A nanobody on the helices of deoxyribose-phosphate aldolase 1: what each side chain does

The target is deoxyribose-phosphate aldolase 1 from Eubacteriales, an enzyme that cleaves deoxyribose 5-phosphate; the sequence shown may be one domain of it. The binder is a nanobody, and its residues are numbered sequentially along the chain, not by an antibody scheme.

Target sequence: MNITDKNFFDSGTSMGLLTCGLSEDALAGLCREAVRQKKSSVWVFPNMIENARRVLEQSGVSLGTVVSYPLGMDCPEVKIAETEDAADRGATDICVTFNAGAFKSGDIHTMIRELKGCADMAHGKGAKMYLLIETPLITGQQAEDVRILAEGLGADGIVSSQGWTW

Starting design: DVQLQASGGGSVQAGGSLRLSCVASQNISDFLAMGWYRQVPGSQRERVALINGDKISYAGSVEGRFTISRDNAKNSIYLQMNNLKPEDSAVYYCRALRNRFYWGQGTQVTVSS

Structure prediction before any mutation:
């Protein structure tokens, strides 16, 4: 699978601020720049949601975050709790990272729990939930199965990312 | 565990019709998704039709000609295949998602020119 397709977080309409070690002042400055450039969305790690919100609220720029990013290997209850926390802090768009290893292991129970749990949690708080997949790890029938799961369990969309290995 | 048994395949002339049936060993009312796939030797299985919750979708190559349906009372799903073409010849498999993905055994469909 080609890892180089599209980075959802860094497009012409999105600004990805998913950088380790970014200071609060630097984040605020970049959020103000996103407002000035009229970006559709800004993407931050969960610990920066509230800082970004202070700049972005009422600006028309959507506040997005990531859950279990980039590895997607947290247990379902942890992902659901992280989704809840992110929505409570003000994220309106939440990308939950897919557990490709659990999928390849045939652990559909874990996948159903986390996908439905995260989707229900986000929607219960008025946020959208997207399934973030690492496309190099799934092919052919696997990709079809992931789509069936995401659509059937309430994800608002499926997105790809050039996370740690793209 | 769920067993899926597909039937209704056979040989038919181009332009003809066939109806495939898939009977599940358990109540299908709580299945998340059910569908039909087909495979030509040497190729990947391709989705033909899918019921995913309340939504139904079809492969573009069969849209307008094939209809998927379900009958919860009979624990069955069906694929009505009309205006069959030689390129529809394949082994057809039913598939379901409940607590895991399940495959049925295939049923051969052969369409003669």

Structures and binding effects here all come from model predictions and are not experimental findings. In the starting model, the binder sits on a helical surface of the target that mixes greasy residues (I108, I148, L149, L153) with acidic ones (E144, D145). From CDR1, binder L32 packs against target G152 and L153. From CDR2, L50 packs on I148 and N52 hydrogen-bonds to the backbone of I148. From CDR3, R95 forms a salt bridge with D145, L97 packs on L149, and F101 packs on I108, D145, I148 and L149. Two framework residues, Y37 and R47, both engage E144, R47 through a salt bridge.

The first variant is L50Y, in CDR2. The old leucine packs on target I148. Predicted binding is greatly reduced, so the starting design stays the best design so far. The model gives no reliable placement for Y50, so its contacts can't be read; a likely reason is that the bulkier, more polar tyrosine fits poorly where a leucine sat against an isoleucine.

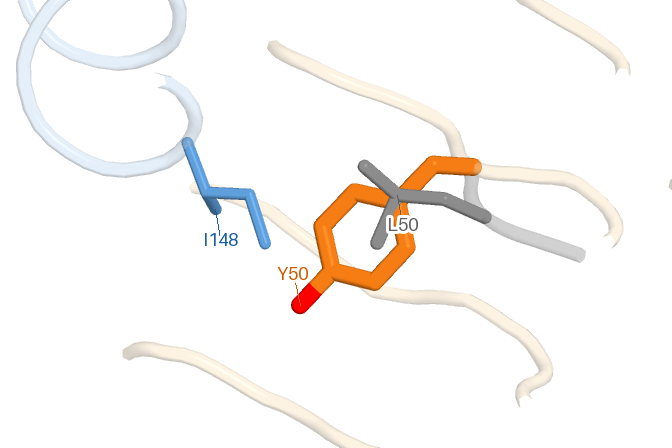
Close-up of L50Y, with the old side chain gray, the new one orange and target residue I148 blue. Here and below, any dashes link polar atoms that lie close in one sampled model; the description keeps to bonds found in a majority of the models.

Next comes L32I, in CDR1, where the leucine rests on target G152 and L153. The edit is predicted to be beneficial and is carried forward. I32 keeps both contacts and adds I112, while N52 now also packs on I148. Y37 loses its hydrogen bond to E144 and F101 its packing on L149. The extra greasy contact probably helps, since isoleucine is as hydrophobic as leucine but shaped differently.

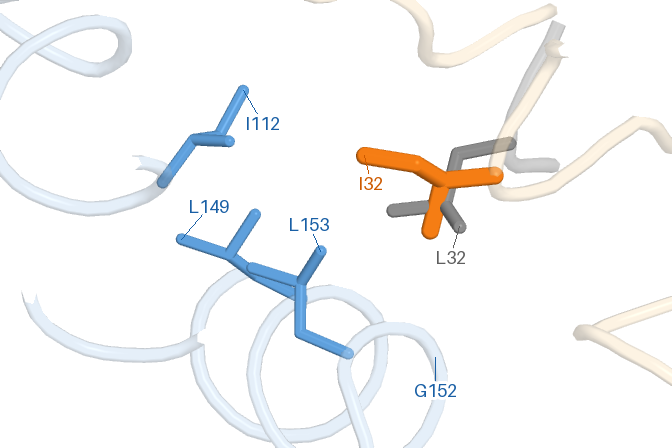
Close-up of L32I with target residues I112, L149, G152 and L153.

The next variant combines A33G (CDR1), N52S (CDR2) and F101Y (CDR3). A33 only grazes target I148, N52 hydrogen-bonds to that residue's backbone and packs on it, and F101 packs on D145 and I148. The modelled interaction gets much weaker, and the best design so far is kept. No trustworthy pose comes out, so the three edits can't be told apart; shortening N52 and adding a polar hydroxyl to F101 are both plausible costs.

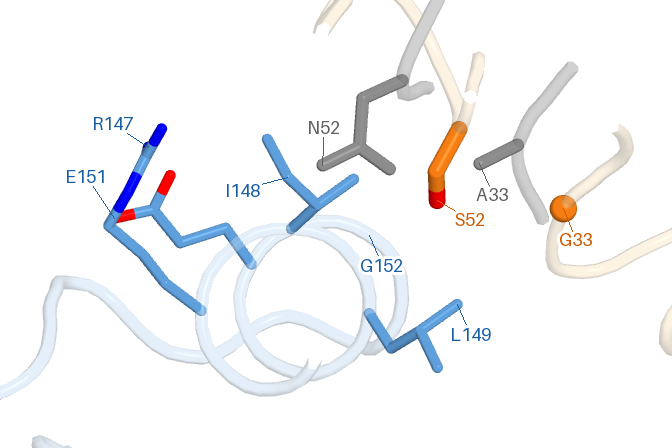
Close-up of N52S and A33G with target residues R147, I148, L149, E151 and G152.

Three CDR3 edits follow together: R95K, N99D and R100N. R95 holds the salt bridge with target D145, N99 lightly touches I108 and I112, and R100 lightly touches I108. Predicted binding is improved, and all three edits are carried forward. K95 keeps the salt bridge, D99 remains a marginal contact that now reaches H109 too, and N100 packs on I108. Y37 regains its hydrogen bond to E144 and F101 its packing on L149, though N52 no longer packs on I148. The fuller set of contacts may explain the gain, but no single edit can claim it.

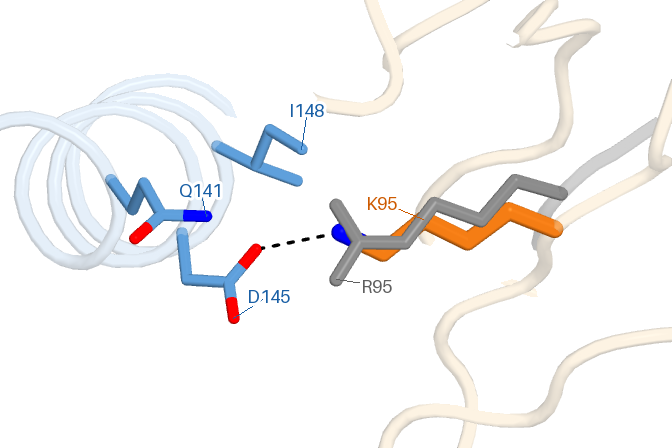
Close-up of R95K with target residues Q141, D145 and I148.

Now N52L (CDR2) is tried with L97Q and D99S (both CDR3). N52 hydrogen-bonds to the backbone of target I148, L97 packs on L149, and D99 has only slight contacts. The combination is predicted to be strongly deleterious and is dropped. The new contacts can't be read with any confidence. Leucine can't replace the hydrogen bond from N52's side chain, and glutamine is a polar stand-in for a greasy contact, so either could contribute.

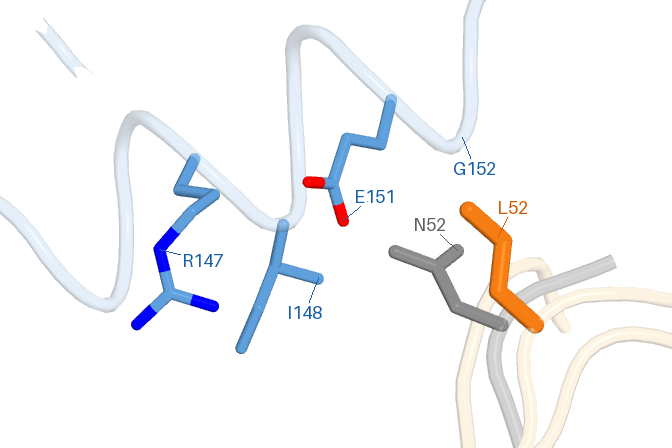
Close-up of N52L, laid onto the earlier design's pose, with target residues R147, I148, E151 and G152.

The next variant changes three neighbours in CDR3: D99W, N100Y and F101G. D99 grazes I108, H109 and I112 of the target, N100 packs on I108, and F101 packs on I108, D145, I148 and L149. The modelled interaction becomes far weaker, and the edits are not kept. The binder shifts: W99 packs on F103, G106, I108 and M111, and Y100 hydrogen-bonds to the backbone of K104, but G101 merely brushes D145. I32 also trades I112, G152 and L153 for L149. Glycine has no side chain to replace the phenylalanine's packing, which the new aromatics apparently don't repay.

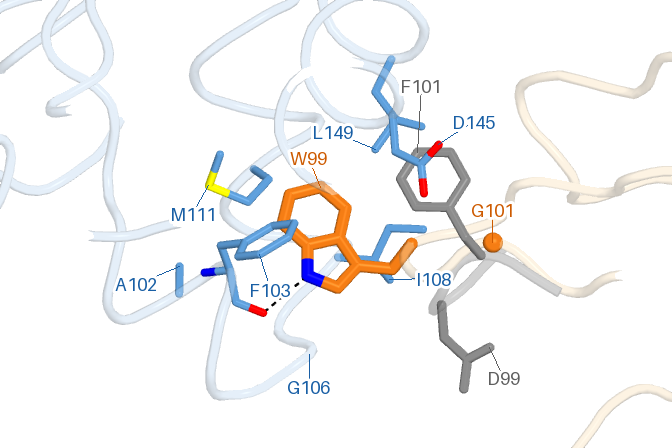
Close-up of D99W and F101G, with the old binder laid onto the new pose, and target residues A102, F103, G106, I108, M111, D145 and L149.

K95R, R98Y and D99N, again all in CDR3, come next. K95 makes the salt bridge with target D145, R98 just touches I112, and D99 has its same slight contacts. Predicted binding is essentially unchanged, so the best design so far stays as it was. R95 preserves the salt bridge, Y98 still just touches I112, and N99 packs on H109. Lysine and arginine are both positively charged, which fits the neutral result.

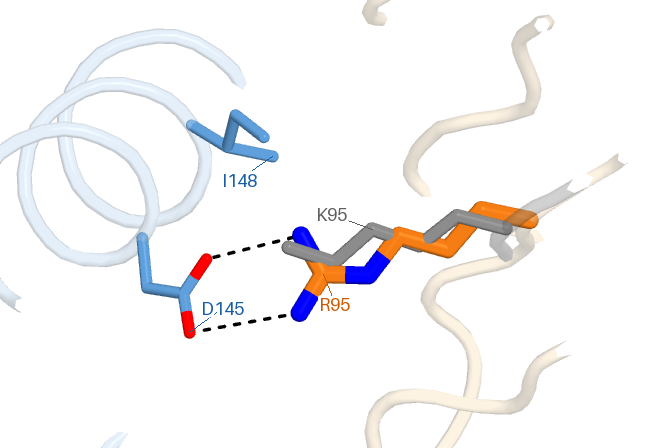
Close-up of K95R with target residues D145 and I148.

Another triple pairs I32T (CDR1) with L97I and D99E (CDR3). I32 packs on target I112, G152 and L153, L97 packs on L149, and D99 makes only marginal contact. This variant is predicted to be beneficial and becomes the best design so far. The pose moves. T32 now packs on I148, I97 on D145, I148 and L149, and E99 on L153. Y37 switches its hydrogen bond from E144 to D145, and R47 gains one to the backbone of Q141, while N52 loses its hydrogen bond to I148. The new framework contacts may support the gain, which belongs to the three edits jointly.

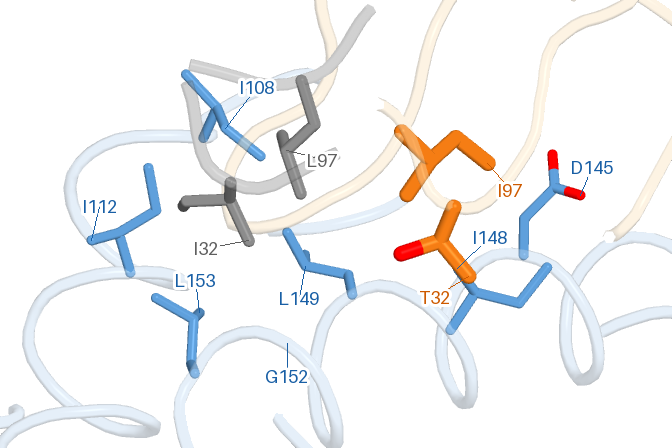
Close-up of L97I and I32T with target residues I108, I112, D145, I148, L149, G152 and L153.

T32I now reverses the CDR1 edit alone. T32 packs on target I148. Predicted binding drops sharply, and T32 is retained. The binder shifts again: I32 returns to I112, G152 and L153, L50 packs on I148, and N52 hydrogen-bonds to the backbones of I148 and G152. Y37 loses its contacts with D145, and R47 its hydrogen bond to Q141. Losing those polar framework contacts is a likely cause, so the greasier residue isn't the better one in this background.

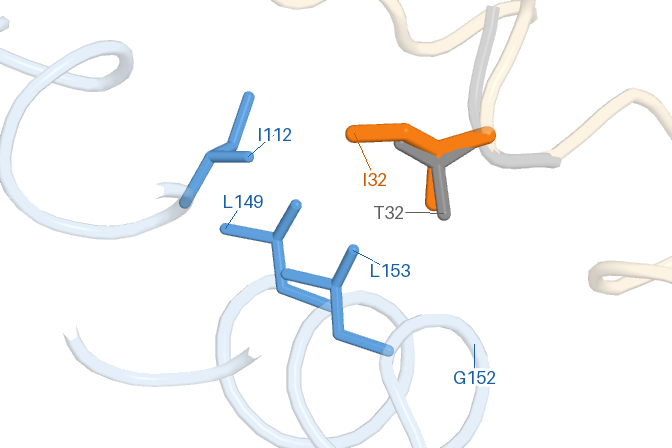
Close-up of T32I, with the old binder laid onto the new pose, and target residues I112, L149, G152 and L153.

The next variant carries G53S (CDR2) with I97L and E99D (CDR3). G53 has no steady contact, I97 packs on target D145, I148 and L149, and E99 packs on L153. The modelled interaction gets far weaker, and none of the edits is kept. No dependable pose emerges. Aspartate is shorter than glutamate and may not reach as far, but the three effects can't be separated.

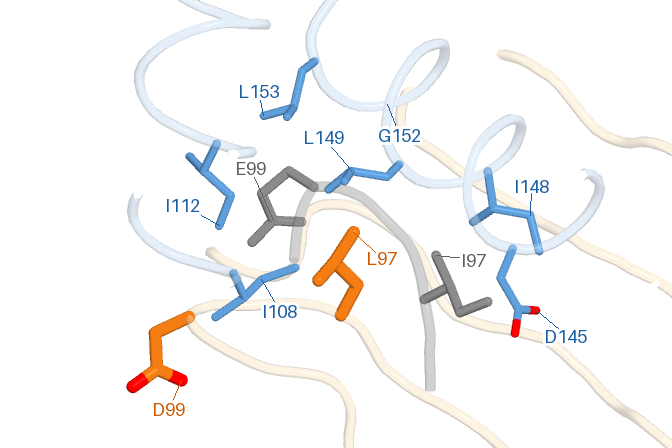
Close-up of I97L and E99D with target residues I108, I112, D145, I148, L149, G152 and L153.

A33S (CDR1), L50H (CDR2) and E99M (CDR3) are tried together. A33 packs on target I148, L50 lightly touches E144, D145 and I148, and E99 packs on L153. The set is predicted to be highly deleterious and goes no further. The model can't place the new side chains reliably. Serine and histidine both bring polarity near I148, and methionine removes a negative charge; any of these might matter.

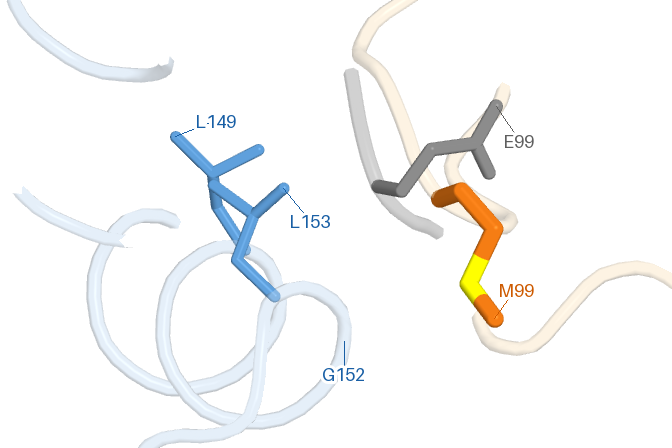
Close-up of E99M, laid onto the earlier design's pose, with target residues L149, G152 and L153.

E99V tests that CDR3 position by itself. E99 packs on target L153. Predicted binding is again greatly reduced, and E99 stays. V99 has no reliable pose to interpret. Valine is shorter and uncharged, so length, charge or both may count, although the contacts show no charged partner that would explain a need for glutamate.

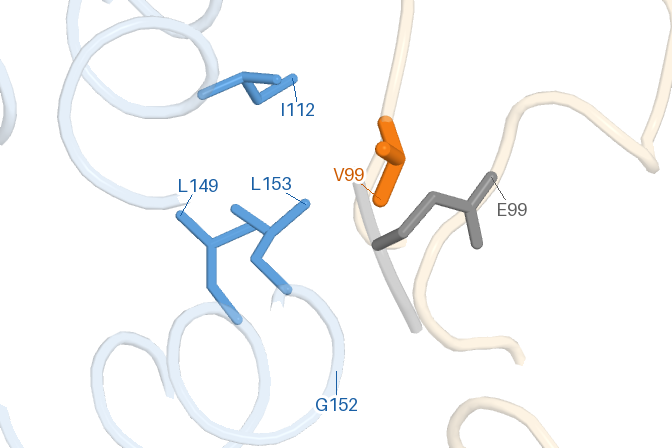
Close-up of E99V with target residues I112, L149, G152 and L153.

K95D, R98N and E99Q, all in CDR3, form the next variant. K95 makes the salt bridge with target D145, R98 slightly touches I148, L149 and G152, and E99 packs on L153. The modelled interaction is much weaker, and the best design so far is unchanged. The pose is too uncertain to read, but D95 would put a negative charge where a positive one pairs with D145, so repulsion is a reasonable suspect.

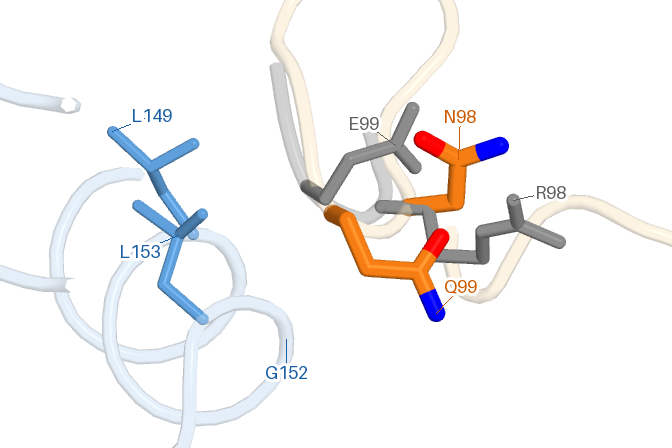
Close-up of E99Q and R98N, laid onto the earlier design's pose, with target residues L149, G152 and L153.

Next are A59G (CDR2), I97N and R98G (CDR3). A59 just touches target Q141, I97 packs on D145, I148 and L149, and R98 has the slight contacts already described. Predicted binding falls steeply, and the edits are set aside. No new contacts can be trusted. Polar asparagine is a poor substitute for isoleucine beside I148 and L149, which may account for part of the loss.

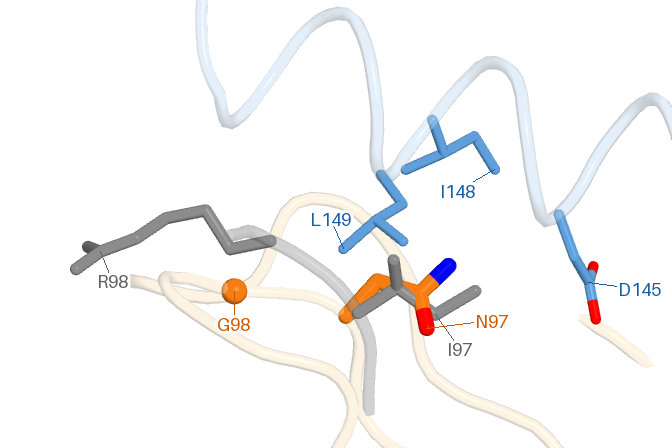
Close-up of I97N and R98G, laid onto the earlier design's pose, with target residues D145, I148 and L149.

Finally, T32I returns alongside Y58R (CDR2) and R98S (CDR3). T32 packs on target I148, Y58 grazes Q141, and R98 lightly touches I148, L149 and G152. The combination is predicted to be strongly deleterious and is not adopted. I32 again moves to I112, G152 and L153, R58 has no steady contact, and S98 only grazes I108 and I112. As with T32I alone, Y37 loses D145 and R47 loses its hydrogen bond to Q141, which probably accounts for much of the drop.

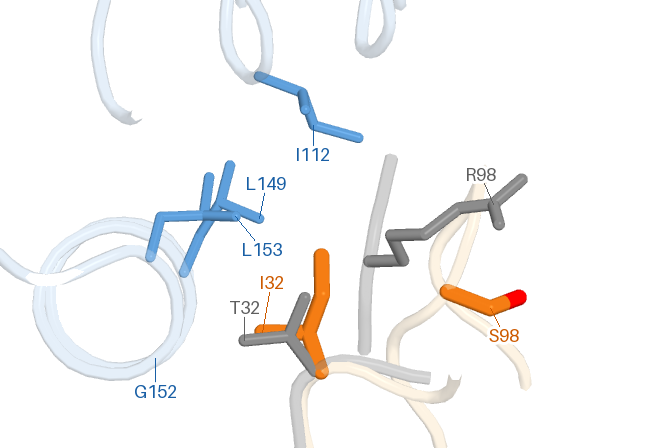
Close-up of T32I and R98S, with the old binder laid onto the new pose, and target residues I112, L149, G152 and L153.

The overall best is therefore the variant that brought in T32, I97 and E99 on top of K95 and N100, and its predicted binding is far better than that of the starting design.

Final design: DVQLQASGGGSVQAGGSLRLSCVASQNISDFTAMGWYRQVPGSQRERVALINGDKISYAGSVEGRFTISRDNAKNSIYLQMNNLKPEDSAVYYCKAIRENFYWGQGTQVTVSS

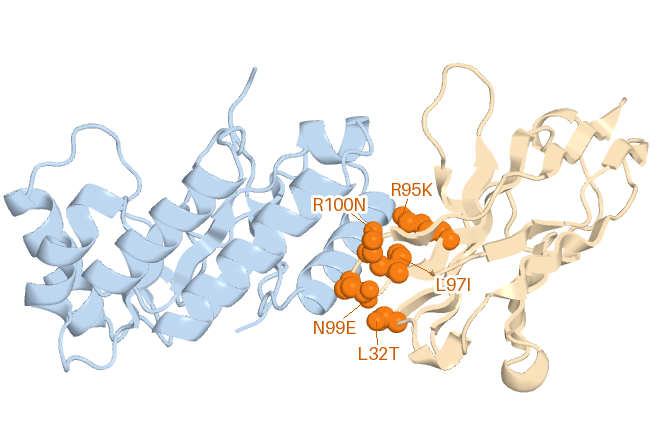
The whole final complex, with the target pale blue, the binder pale orange and the side chains that differ from the start as orange spheres.

For this target, the predictions favor a binder that serves both the acidic and the greasy parts of the helical site. Position 95 suits a positive charge facing D145: lysine and arginine both keep the salt bridge, while aspartate appears only in a much weaker combination. In the final model, framework Y37 and R47 also engage D145, with R47 reaching E144 and Q141 as well; neither was varied, so their value is inferred from contacts alone.

Position 97 seems to want a hydrophobic side chain against I148 and L149, with isoleucine in the best design and the polar replacements appearing only in losing combinations. F101 likewise packs broadly, and its tyrosine and glycine versions fared badly, though always with other edits. Near I148, keep A33 small and nonpolar and avoid tyrosine at position 50, the one change there tested alone.

Position 32 depends on its surroundings: isoleucine beats leucine early on, but threonine is clearly preferred once I97 and E99 are present. In that same background, glutamate at 99 is favored over valine, and aspartate, methionine and glutamine did no better in combinations, for reasons the contacts don't fully show. The broader lesson is to recheck a position after the pose moves, because the best side chain there may change too.